# Nanobody variants against Priestia MepB

## The starting design

The starting design is a 119-residue nanobody (VHH) directed at Mep operon protein MepB from Priestia; the target sequence may be one domain of the protein.

Target sequence: MFNKQGQYVRFRVAKTIPNKVGQFVSFWEKDATHKNQAFSYEKATDLLVINTFTSTNRFGQFIFPKEVLLKQKILKTATTKGKMAIRVYPIWDTPTSKQAMETQKWQLEYFVETNYTNNLLHQKLLKLYFESRND

Starting nanobody: QLQLVESGGGLVQPGGSLRLSCEASGSTISDYVVAWYRQAPGKQRELVAWIISEGFAGYADSVKGRFTISRDNAKNTVYLQMNSLRPEDTAIYYCAAAPKWNPGGNVHWGKGTPVTVSS

Predicted starting complex, target first:
Amino acid sequence: MFNKQGQYVRFRVAKTIPNKVGQFVSFWEKDATHKNQAFSYEKATDLLVINTFTSTNRFGQFIFPKEVLLKQKILKTATTKGKMAIRVYPIWDTPTSKQAMETQKWQLEYFVETNYTNNLLHQKLLKLYFESRND
Amino acid sequence: QLQLVESGGGLVQPGGSLRLSCEASGSTISDYVVAWYRQAPGKQRELVAWIISEGFAGYADSVKGRFTISRDNAKNTVYLQMNSLRPEDTAIYYCAAAPKWNPGGNVHWGKGTPVTVSS
């Protein structure tokens, strides 16, 4: 979790699923009884950034404000359970079901494909994995 | 619970080759970003090579073209093939793994395997 320009940010990396379009992101926390639950709106960071990449060196980011996650019922509230995992559809995935196509449509409003060189992409990803966030 | 054990280090003449292994247990290595670091006596630990996902592997400039990182999922093992070894490659080599799907999670380190390149 990072503070960038006065905003708290949570990062995730989407996981490809064999023989399925779209990518999987787990997004949950422990409650007071040590059971898994969706992140609450009250405690959510201001942004959720989901990094996506392919084996062919394409890279993109979904940048979801918590208000969008609330509208889509992903965050837990007093009246909604939220979701502990979501599927995301980068621009290079081609869903064919109506529900998945509608999901991709709103998600792509928050998607940016990045044209980094491989070295810059690798340096940025390695900092996320192995280096302190204060670097 | 991920544990990493390096092996394959040793003494080799300049121009020789070694293959280092990083065998993982307790978890599936393909769920991790794996990097090789090295540390020579009196020097800072430095990044050597990494594998983030299939198709995303990279190398420090000092080893590019001589070293190759690879992964064998069936053996739950990451390899570092080191060719055309030079005296400046002498170091303890460490395998490190970080959770691929949750950046900022705990980094796991092996205990290291020594490599000496000397005539």

All structures are predicted, and effects on binding are computed from their interfaces rather than measured. Numbering is sequential along each chain, not by an antibody scheme.

The nanobody sits mainly on a helical stretch of the target. Binder V33 and A35 (CDR1), with A98 and V107 (CDR3), surround target F130. Framework L47 and CDR2 residues W50, I52 and F56 cover target F53, L121, H122, L125 and L126. Binder W101 to P103 reach the target segment R12 to K15, and binder D31 forms a salt bridge with K15.

Each trial edits the template, the best design so far, which is initially this one.

## Trial 1: A57V+A96W

Binder A57 in CDR2 grazes target H122, and A96 in CDR3 grazes target F130. The pair of edits is predicted to impair binding, and the template stays. No reliable pose emerges. Tryptophan may be too bulky beside F130, but the two effects cannot be separated.

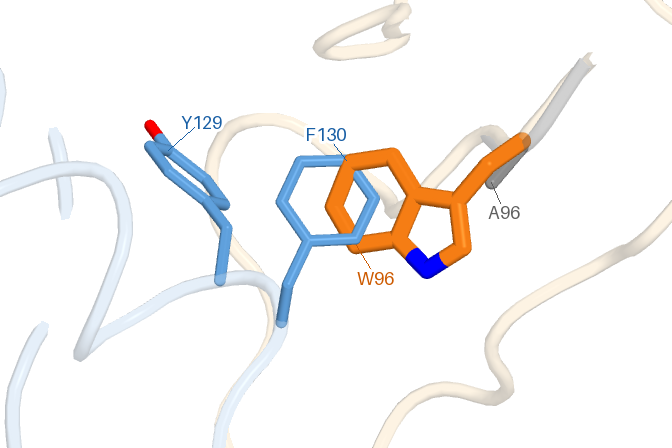
A96W, overlaid on the template pose near target Y129 and F130, with the old side chain gray, the new one orange and target residues blue. Throughout, dashed lines are the polar contacts of just the one model drawn; the discussion ignores those that don't recur across predictions.

## Trial 2: V33N

In CDR1, V33 rests against target Y129 and F130. With asparagine, predicted affinity is lower, so valine stays. The variant's placement is uncertain, but a polar amide is probably a poor substitute for a hydrocarbon against these rings.

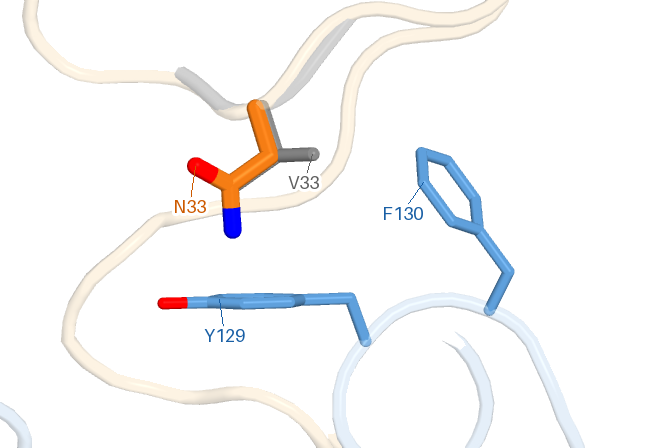
V33N on the template pose, beside target Y129 and F130.

## Trial 3: D31T+W50P

Binder D31 pairs with target K15, while W50 lies against target H122 and L126. The variant is expected to be a weaker binder and is set aside. Its contacts cannot be assigned with confidence. Losing the charge, losing the indole or straining a strand with proline could each contribute.

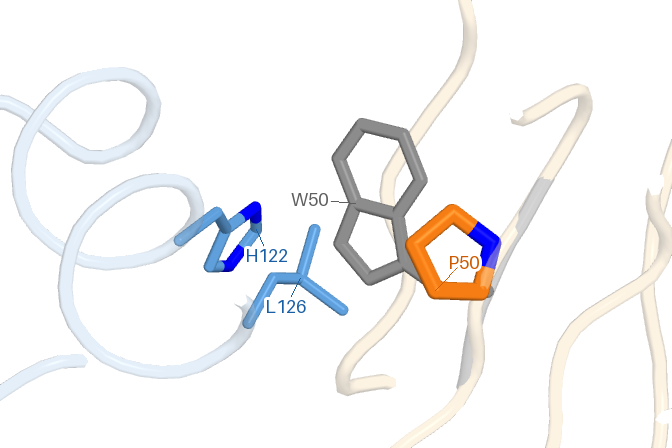
W50P on the template pose, with target H122 and L126.

## Trial 4: A97Y

A97 in CDR3 makes only marginal contact with target F130. Tyrosine is predicted to improve binding, and A97Y enters the template. The new residue is just as marginal to F130, so direct contacts do not explain the gain.

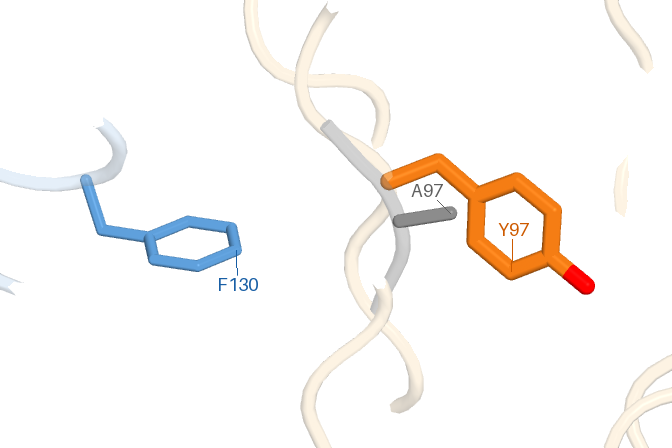
A97Y with target F130.

## Trial 5: A57H

Binder A57, at the fringe of target H122, now changes alone. Histidine is predicted to be deleterious and is not kept. It still only brushes H122, while binder W50 loses its packing against target L125, suggesting an indirect disturbance of CDR2.

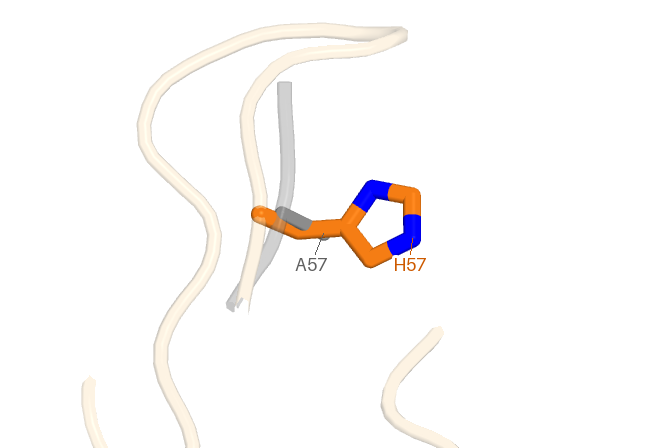
A57H, with no target residue near enough to draw.

## Trial 6: F56M+P99L

In the template, F56 contacts target F53, L121, H122 and L125, and P99 in CDR3 skims target Y129. Together the edits are expected to reduce affinity, leaving the template unchanged. The model gives no dependable pose. Loss of the well-packed ring at 56 is a plausible cause, though P99L may contribute.

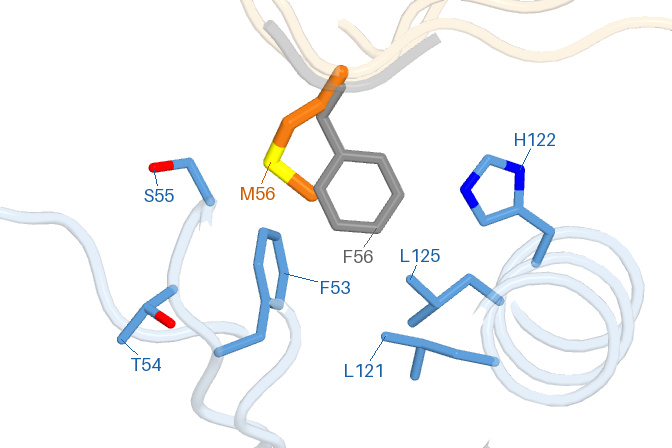
F56M on the template pose, among target residues including F53, L121, H122 and L125.

## Trial 7: F56Y

This edit adds a hydroxyl to the binder ring that meets target F53, L121, H122 and L125. Predicted affinity is lower, and phenylalanine remains. The new contacts are uncertain; the largely hydrophobic site may lack room or a hydrogen-bond partner for the hydroxyl.

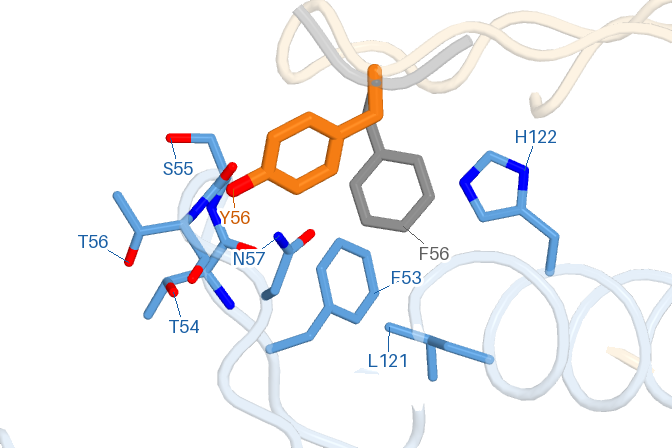
F56Y on the template pose, near target F53 to N57, L121 and H122.

## Trial 8: K100N

K100 in CDR3 has a backbone hydrogen bond with target Y129. Asparagine is predicted to impair binding severely and is dropped. No trustworthy pose results, and the backbone bond alone does not explain such sensitivity. Asparagine may favor a different loop conformation.

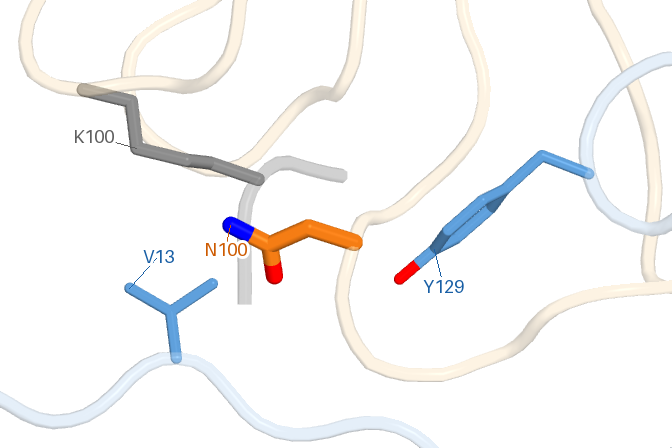
K100N with target V13 and Y129.

## Trial 9: I52F

In the current template, I52 of CDR2 leans on target F53. The variant is expected to be a much weaker binder, so isoleucine stays. It cannot be placed confidently, perhaps because a rigid ring overfills the space between CDR2 and the target.

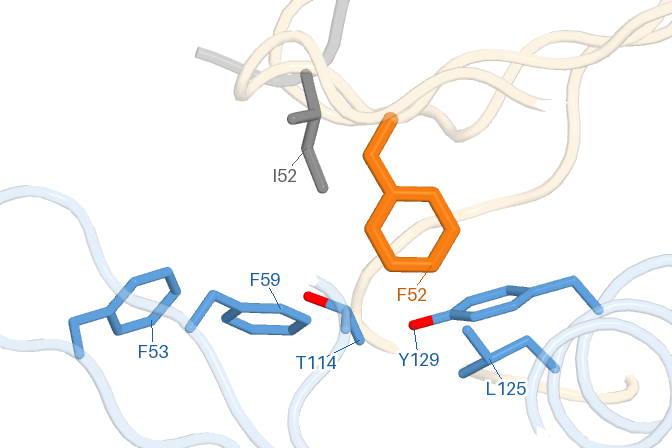
I52F with target F53, F59, T114, L125 and Y129.

## Trial 10: A57I+Y97A

Binder A57 lightly contacts target H122, and Y97, which here reverts to alanine, lightly contacts target F130. The combination is predicted to be beneficial and becomes the template.

Both positions remain peripheral, but the packing around them changes. Binder I52 gains target H122 and L126, and F56 gains target N57. Binder L47 leaves target L126, while W50 and F56 leave target L125. This template differs from the start only by A57I, so that edit accounts for the advantage over the start. Isoleucine may settle CDR2 in a way histidine does not; the similar valine appears only alongside A96W, which could mask a benefit.

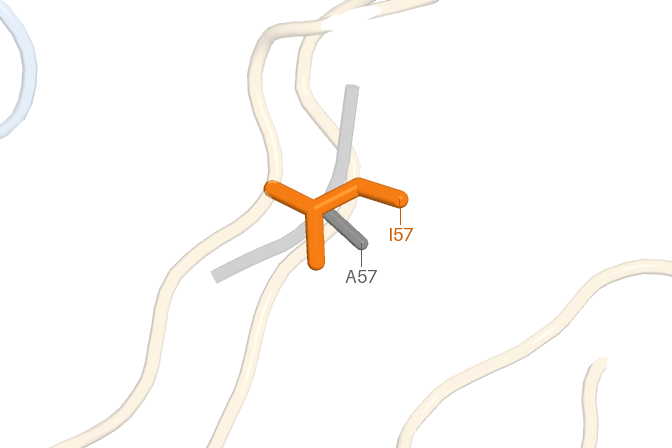
A57I, with no target residue within drawing range.

## Trial 11: P99F

Binder P99 sits at the edge of target Y129. Phenylalanine is expected to enhance affinity and joins A57I in the template. The ring hardly engages Y129, and binder N102 loses its hydrogen bond to target R12, so the contacts leave the gain unexplained. Releasing proline's backbone constraint might help CDR3 seat itself, although P99L brings no net benefit when paired with F56M.

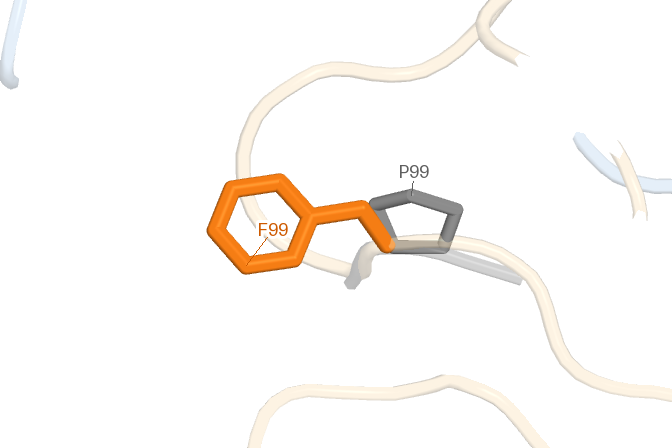
P99F, with no target residue close enough to show.

## Trial 12: A97L+A98F

Binder A97 grazes target F130, whereas A98 fits against both Y129 and F130. Predicted affinity is far lower, and both alanines stay. No pose is reliable. Crowding at the closely packed position 98 seems likelier, given that 97 accepts tyrosine in an earlier template, but neither edit is tested alone.

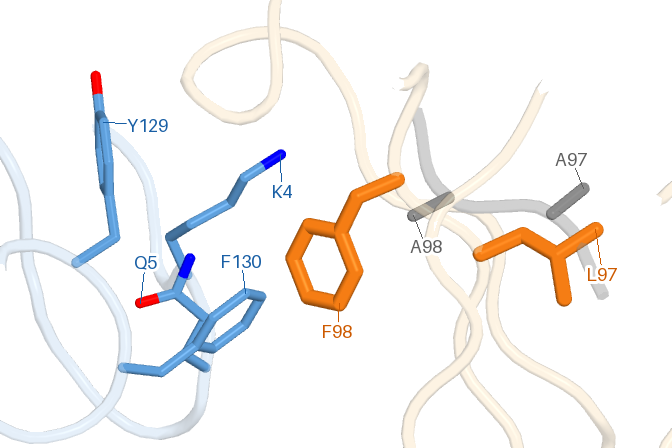
A97L+A98F with target K4, Q5, Y129 and F130.

## Trial 13: P103L

P103 in CDR3 nestles among target F11, R12, V13, L128 and Y129. Leucine is predicted to be strongly deleterious and is discarded. The complex cannot be modelled confidently. Proline probably both shapes the loop and fits compactly where the target's strand meets its helix.

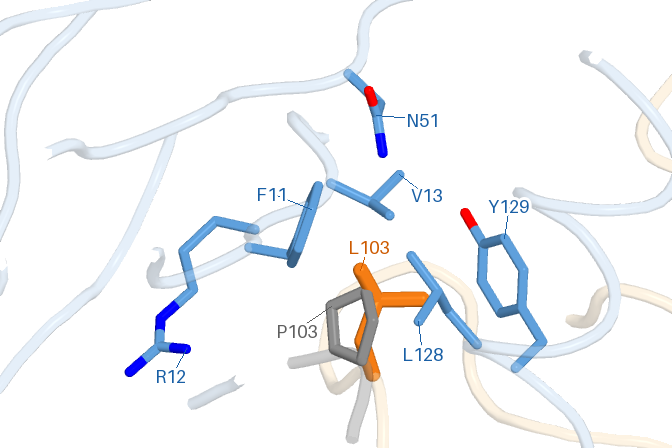
P103L among target F11, R12, V13, N51, L128 and Y129.

## Trial 14: F56G+N102E

Binder F56 contacts target F53, N57, L121 and H122, and N102 in CDR3 rests on target R12. The edits are expected to reduce affinity greatly, and neither is kept.

The pose shifts, leaving G56 barely in reach of target F59 and T114, and E102 of target Y129. Binder Y37 picks up target F130, and W50 picks up target N119 and Q123. However, binder W101 loses its backbone hydrogen bond and packing with target V13, and P103 loses target F11. Removing the ring may unseat CDR2, while the new charge may disturb CDR3.

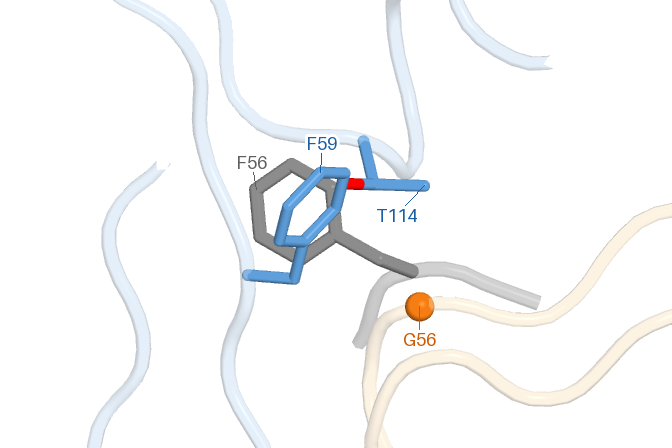
F56G near target F59 and T114, with the old binder laid onto the new pose.

## Trial 15: E54Q

E54 in CDR2 only brushes target T54 and S55. Glutamine is expected to give a far weaker binder, so glutamate remains. Q54 holds no steady target contact, and binder I52 loses target H122 and L126. The charge may help position CDR2, though the residue's own contacts do not explain so large an effect.

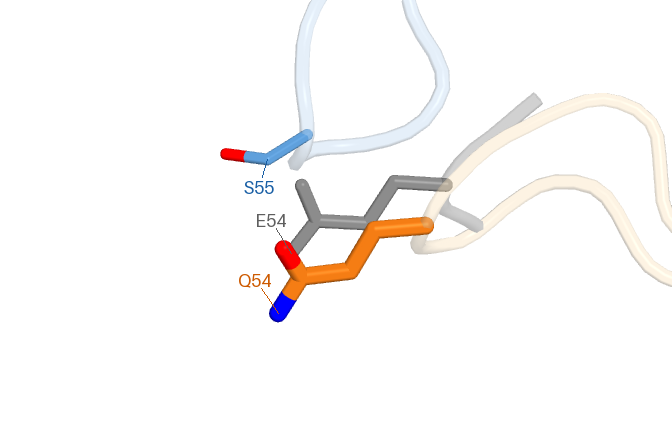
E54Q beside target S55.

## Trial 16: F56M+F99I

Binder F56 lies against target F53, N57, L121 and H122, while F99 skims target Y129. This pair is predicted to impair binding sharply, and the template holds.

In a shifted pose, M56 meets target F59, T117 and H122, and I99 stays marginal to Y129. Binder Y37, L47 and W50 gain target F130, L126 and N119, respectively, but W101 loses its backbone hydrogen bond to target V13 and its packing on V13 and K15. The resemblance to trial 14 suggests that losing F56 matters, although F99I may share responsibility.

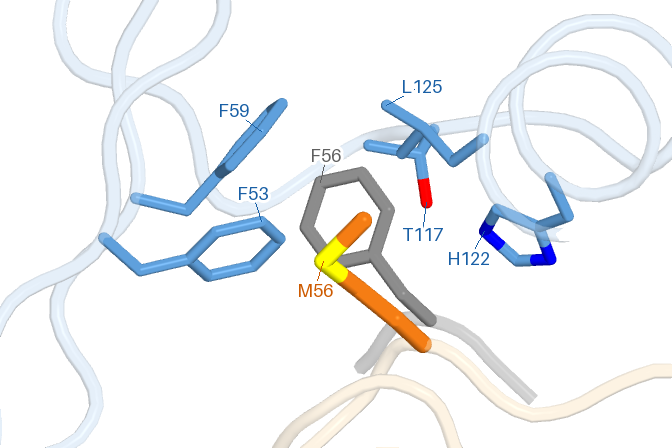
F56M with target F53, F59, T117, H122 and L125, the old binder laid onto the new pose.

## The best design

The best variant is the start plus A57I+P99F. Its predicted affinity is far higher than the start's, and its interface is modelled with moderate confidence.

Final nanobody: QLQLVESGGGLVQPGGSLRLSCEASGSTISDYVVAWYRQAPGKQRELVAWIISEGFIGYADSVKGRFTISRDNAKNTVYLQMNSLRPEDTAIYYCAAAFKWNPGGNVHWGKGTPVTVSS

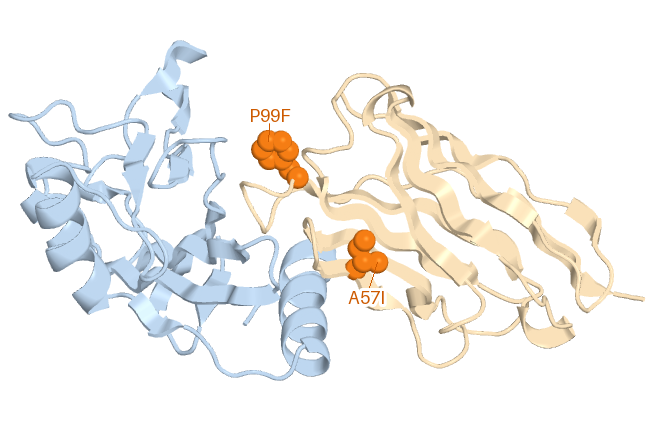
The final complex, with the target pale blue, the binder pale orange and the A57I and P99F side chains as orange spheres.

## What MepB wants from a binder

The predictions favor compact nonpolar side chains around target Y129 and F130, supplied by binder V33, A35, A96, A98 and V107. Across target F53 and the helix face from L121 to L126, they favor aromatic W50 and F56 with aliphatic I52; W50 also hydrogen-bonds to target H122. Along target F11 to K15, CDR3 supplies the packing of W101, its backbone bond to target V13, and the compact ring of P103.

Peripheral binder positions matter too: the models prefer isoleucine at 57 and phenylalanine at 99, with E54 and K100 retained. They disfavor a polar amide at 33, a ring at 52, an added hydroxyl at 56, histidine at 57 and leucine at 103. Bulk at 96 or 98, proline at 50 and removal of the ring at 56 also look best avoided, though that evidence comes only from paired edits.